Student: The target is a tautomerase family protein from Pseudomonadota: MPLARISVPEHLSQEQVRALADAVHEGLVETCKVPADDRFQLISRFQPSAMILNPTFPDVMRTPDASIVEITFLGGRSDDQKRKLYGYVVEKAVAAGFVPDDIMITLTENSPIDWSLGCGRAYDGHSAQ

The starting antibody Fv, numbered sequentially along each chain, is: VH: QVQLQESGPGLVKPSETLSLTCTVSGFSLIHHAIHWVRQAPGKGLEWLGVITGKGKYRYNTPFTSRLTISVDTSKNQFSLKLSSVTAADTAVYYCAREDPYTLDHWGQGTLVTVSS VL: EIVLTQSPDFQSVTPKEKVTITCRASQSVVTPLHWYQQKPDQSPKLLIKHASTLMSGIPSRFSGSGSGTDFTLTINSLEAEDAATYYCQQFISTPLTFGQGTKLEIK

Tutor: Every structure and effect here is a computed prediction, not a measurement.

Student: Heavy Y57 grazes target M61, and light T31 grazes target P48. Does heavy Y57T with light T31Y make the binder stickier?

Tutor: Yes, it is predicted to be stickier, and it becomes the reference on which we build. Light Y31 rests against target P48 and P64, plausibly because its ring reaches farther than threonine. Heavy T57 still only grazes M61, while heavy T52 gains a hydrogen bond to target D59. Either substitution could be responsible.

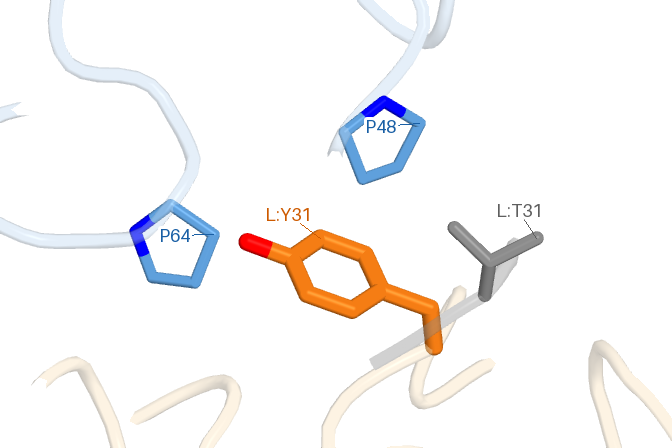
Light T31Y beside target P48 and P64, with the old side chain gray, the new one orange and target residues blue. The close-ups each come from a single predicted structure, whose polar contacts are dashed; some don't hold up in repeat predictions, and the text doesn't count them.

Student: Heavy K56 contacts target M61 and forms a salt bridge with target D101. Heavy Y101 lies against target P55, R62, T63 and P64, hydrogen bonding to the T63 backbone. Does heavy K56Y/Y101R improve or spoil binding?

Tutor: It is predicted to spoil it badly, leaving no reliable bound arrangement. Losing the charge pair, the aromatic packing or both could explain that.

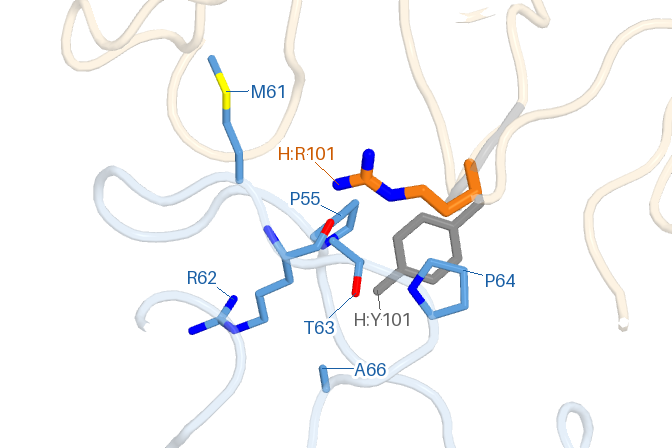
Heavy Y101R, laid onto the reference pose, near target P55, R62, T63 and P64.

Student: Light Y31 rests on target P48 and P64. What's the verdict on light Y31P?

Tutor: Unfavourable, with far weaker predicted binding and no dependable placement. Proline probably cannot cover the surface that tyrosine does, and its constrained backbone may reshape CDR-L1.

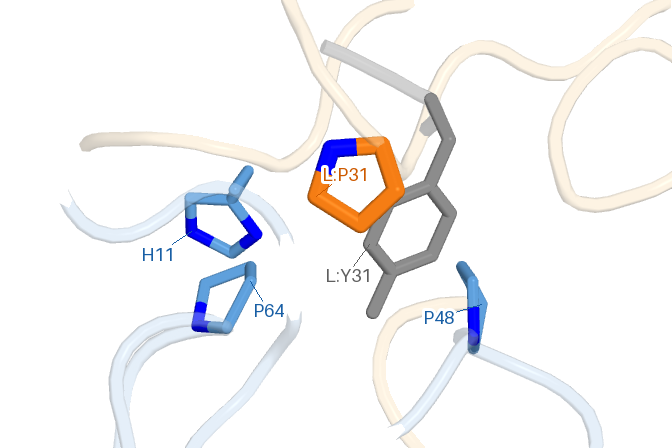
Light Y31P with target H11, P48 and P64.

Student: Heavy I30 touches target F57 and P58 and makes a backbone hydrogen bond to target T56, which heavy A33 just brushes. Does heavy I30M/A33V make a weaker binder?

Tutor: Yes, weaker in the prediction, and its contacts are uncertain. Both positions stay hydrophobic, so shape may be the issue: flexible methionine could fit less snugly, or valine could crowd the target loop.

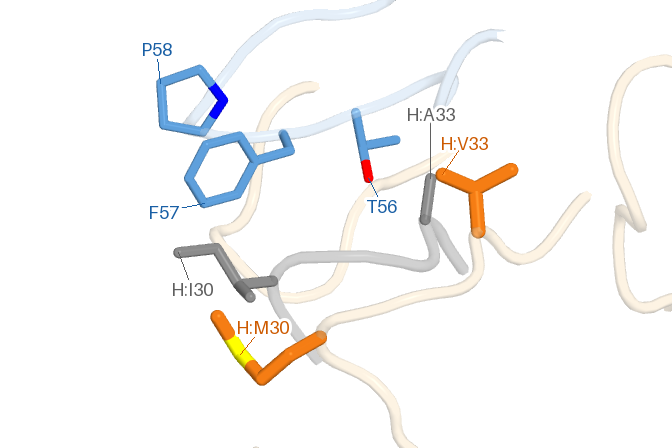
Heavy I30M/A33V with target T56, F57 and P58.

Student: Heavy K54 leans on target D59, and heavy Y101 spans target P55 and R62 to P64. Is heavy K54H/Y101Q stickier?

Tutor: No, it is modelled as far less sticky, without a trustworthy pose. Glutamine can hydrogen bond but lacks a broad ring, and histidine gives up most of the positive charge beside the aspartate. Either loss might matter.

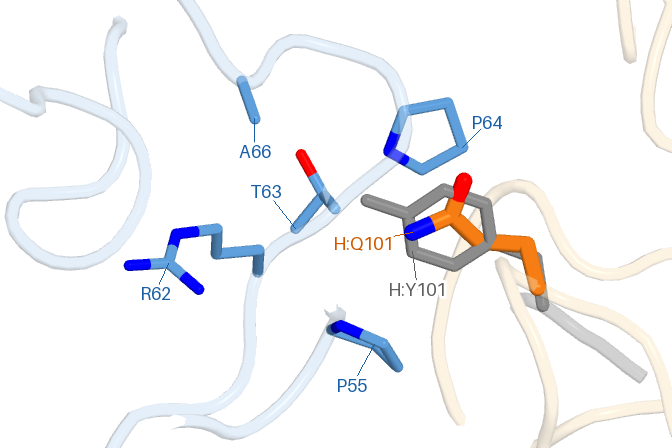
Heavy Y101Q among target P55, R62, T63 and P64.

Student: Heavy I30 sits against target F57 and P58, and light Y31 against target P48 and P64. Does heavy I30D with light Y31L tend to help or spoil binding?

Tutor: It spoils predicted binding severely, and the binder cannot be placed with confidence. Burying aspartate against nonpolar rings is likely costly, and leucine may be a poor replacement for tyrosine's flat face.

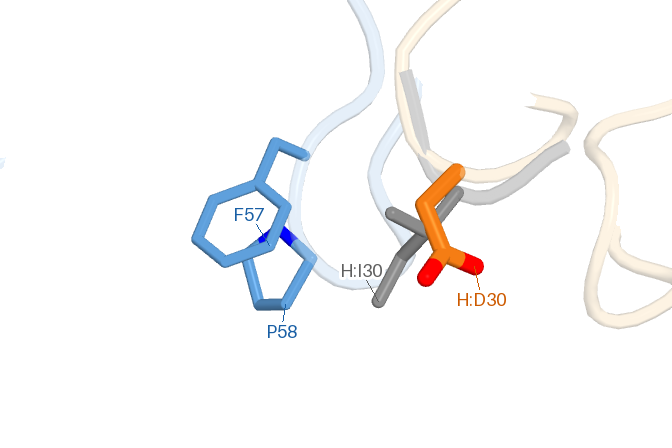
Heavy I30D beside target F57 and P58.

Student: Heavy V50 contacts target M61, heavy P100 contacts target P55, and light P32 skims target P64. What's the verdict on heavy V50A/P100D with light P32N?

Tutor: Favourable: predicted binding improves, and this becomes the reference. Light N32 settles against P64, while heavy A50 and D100 only brush their partners. The backbone hydrogen bonds from heavy I30, H31 and H32 to target T56 give way to one from heavy A33, and heavy T52 now contacts T56 too. Removing the prolines may let the loops reseat, but no single substitution can take the credit.

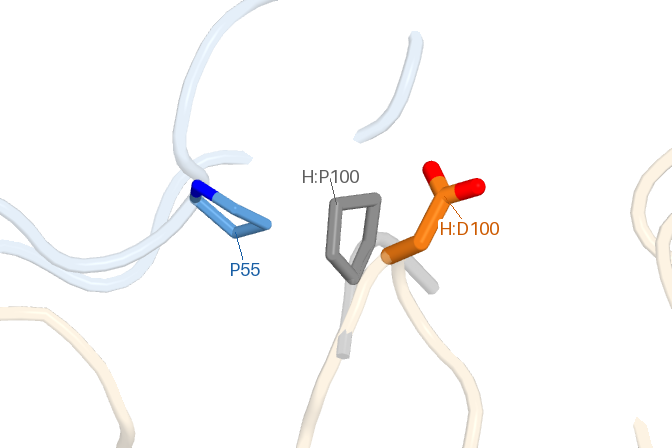
Heavy P100D next to target P55.

Student: Heavy H31 lies against target N54 and F57, with a backbone hydrogen bond to N54. Heavy R58 touches target M61 and forms a salt bridge with target D101. Does heavy H31S/R58H weaken the binder?

Tutor: Yes, it is expected to be much weaker, with no clear pose. Serine offers less packing surface, and histidine is probably too short and too weakly charged to keep the salt bridge.

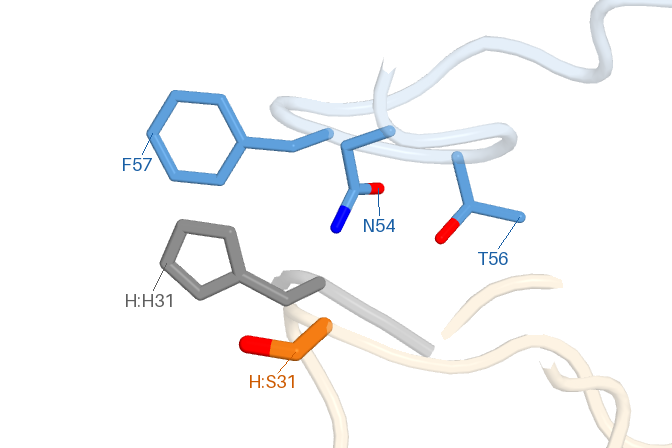
Heavy H31S with target N54, T56 and F57.

Student: Does heavy H31G alone, at that same contact with target N54 and F57, make it stickier?

Tutor: No, far less sticky by prediction, so this position matters in its own right. No reliable pose emerges. Glycine can still form backbone hydrogen bonds, which suggests that the cost is lost ring packing or a floppier CDR-H1.

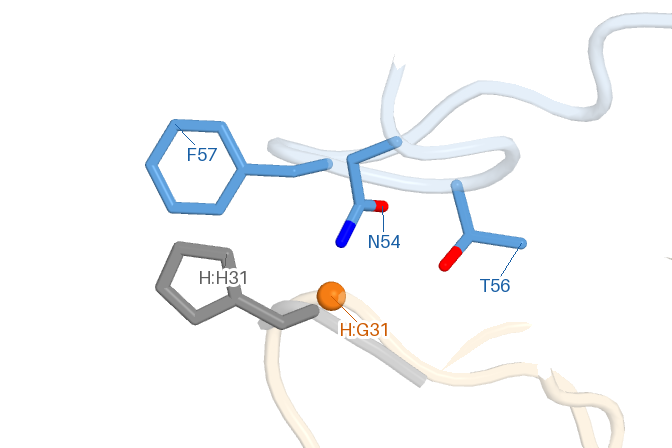
Heavy H31G with target N54, T56 and F57.

Student: Heavy H31 meets target N54 and F57, heavy K54 meets target D59, and heavy Y101 meets target P55, T63 and P64. Does heavy H31S/K54N/Y101D improve or spoil binding?

Tutor: It greatly spoils computed binding and leaves the contacts unresolved. The likely problems are the missing rings, the lost positive charge near D59, and a carboxylate facing the target's prolines, though their shares cannot be separated.

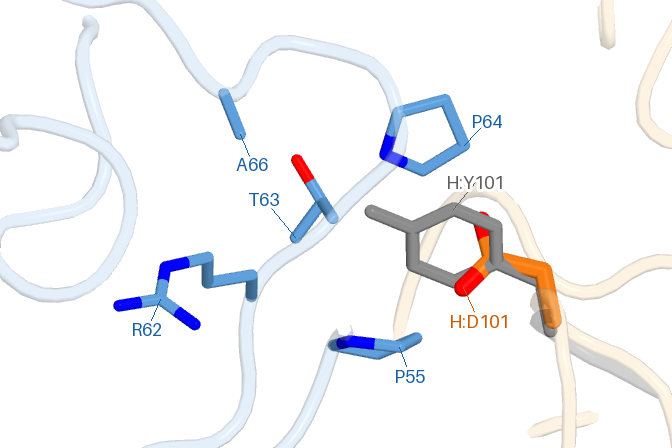
Heavy Y101D, laid onto the reference pose, near target P55, R62, T63 and P64.

Student: Light I92 rests on target P64. What's the verdict on light I92M?

Tutor: Favourable, with stronger predicted binding, so it joins the reference. Light M92 keeps P64 and also reaches target H11. Its longer, unbranched side chain probably lets it bridge the two.

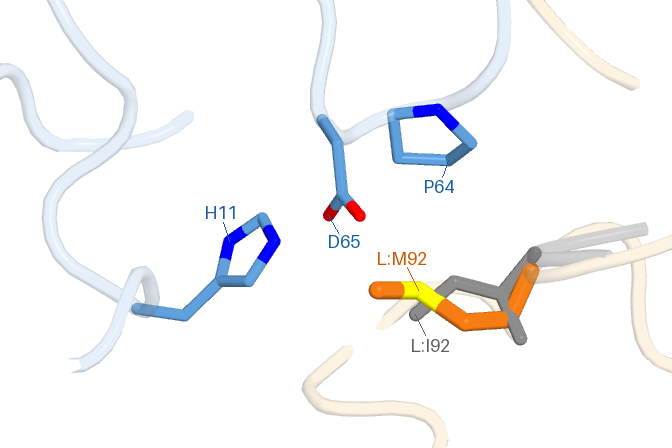
Light I92M with target H11, P64 and D65.

Student: Heavy T52 nestles among target T56, D59 and M61, hydrogen bonding to D59. Heavy K56 touches D59 and pairs with target D101, while light F91 skims target P64. Is heavy T52Y/K56R with light F91V a weaker binder?

Tutor: Yes, far weaker as modelled, with no convincing placement. Tyrosine may be too bulky for threonine's niche. Arginine keeps the charge but changes the geometry, and valine removes a ring, so they could contribute too.

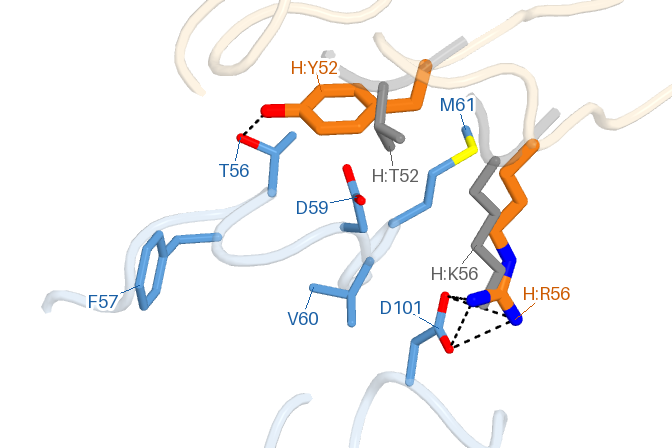
Heavy T52Y/K56R near target T56, D59, M61 and D101.

Student: Heavy E98 only brushes target P55 and T56, and light T94 has no consistent target contact. Does heavy E98V with light T94F make the binder stickier?

Tutor: Yes, stickier in the prediction, and both substitutions enter the reference. Light F94 lies against target M61 and T63, heavy V98 makes no lasting target contact, and heavy R58 loses its salt bridge to target D101. The added aromatic packing is a plausible cause, though removing glutamate's charge may also help.

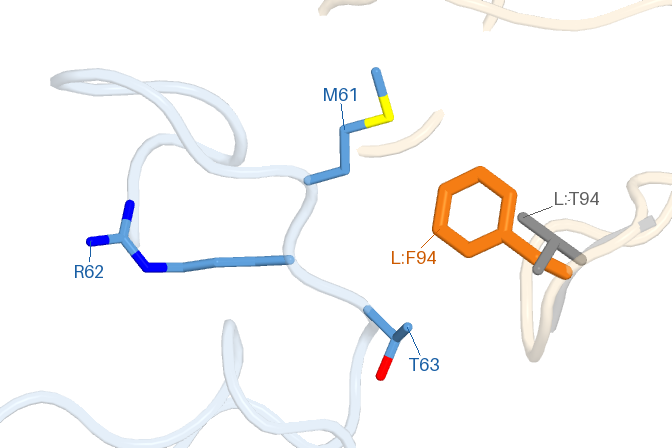
Light T94F with target M61, R62 and T63.

Student: Heavy H31 still contacts target N54 and F57, heavy K54 target D59, and heavy Y101 target P55 and R62 to P64. Does heavy H31S/K54R/Y101Q improve binding or spoil it?

Tutor: It is predicted to spoil it heavily, and the pose is uncertain. Arginine preserves the positive charge, so suspicion falls mainly on the lost histidine and tyrosine rings.

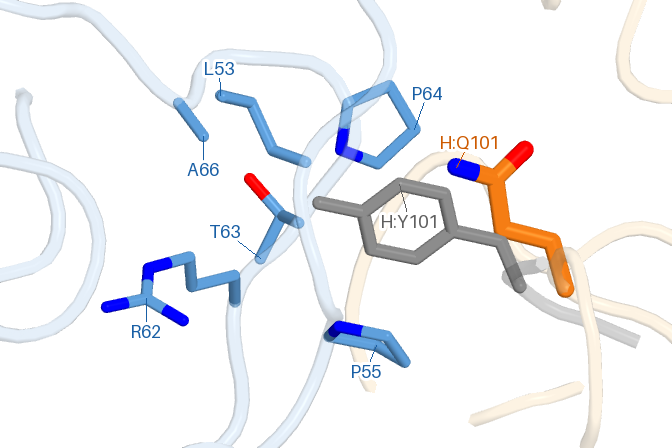
Heavy Y101Q near target L53, P55, R62, T63 and P64.

Student: Heavy I51 makes only glancing contact with target M61. What's the verdict on heavy I51L?

Tutor: Neutral. Predicted binding is about unchanged, and the reference keeps isoleucine. Leucine touches M61 just as lightly, so the swap probably alters little that the target meets.

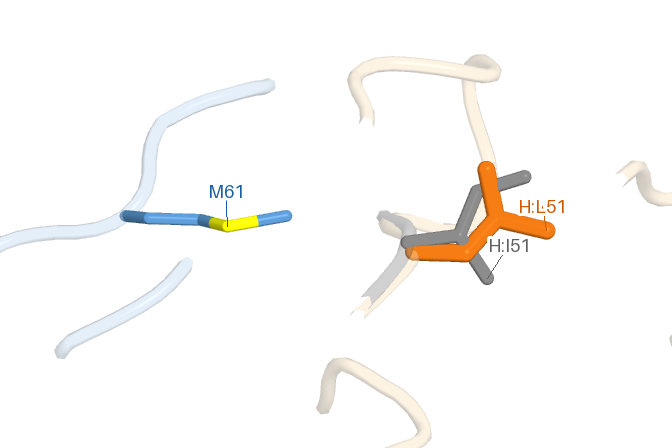
Heavy I51L beside target M61.

Student: Which variant ranks best overall?

Tutor: The one carrying heavy V50A/Y57T/E98V/P100D and light T31Y/P32N/I92M/T94F. It has a confidently modelled interface and far better predicted binding than the start. Its sequence is: VH: QVQLQESGPGLVKPSETLSLTCTVSGFSLIHHAIHWVRQAPGKGLEWLGAITGKGKTRYNTPFTSRLTISVDTSKNQFSLKLSSVTAADTAVYYCARVDDYTLDHWGQGTLVTVSS VL: EIVLTQSPDFQSVTPKEKVTITCRASQSVVYNLHWYQQKPDQSPKLLIKHASTLMSGIPSRFSGSGSGTDFTLTINSLEAEDAATYYCQQFMSFPLTFGQGTKLEIK

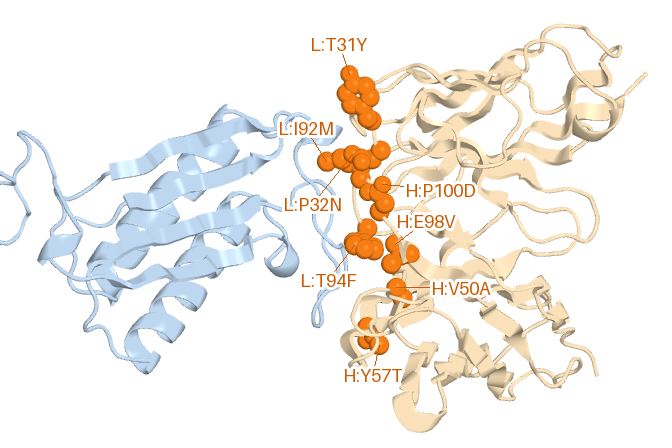
The whole final complex, with the target pale blue, the binder pale orange and side chains that differ from the start as orange spheres.

Student: What does this target want from a binder?

Tutor: The predictions favour close packing along the target loop from N54 to P64. At one end, that means branched, hydrophobic heavy I30 on target F57 and P58, and the heavy H31 ring on target N54 and F57. Around target D59, they favour small, hydrogen-bonding heavy T52 and positive heavy K54 and K56, the latter pairing with target D101. Farther along come aromatic heavy Y101 across target P55 and R62 to P64, aromatic light F94 on target M61 and T63, light N32 on target P64, and long, flexible light M92 reaching target H11.

Single substitutions support heavy H31, light M92 and light Y31, although that tyrosine is not among the final design's main contacts. The other preferences are inferred from contacts and combined changes. The predictions argue against glycine or serine at heavy 31, proline at light 31, and probably negative charge at heavy 30 or bulk at heavy 52. Every variant lacking heavy Y101 also fares far worse, though that residue is never changed alone.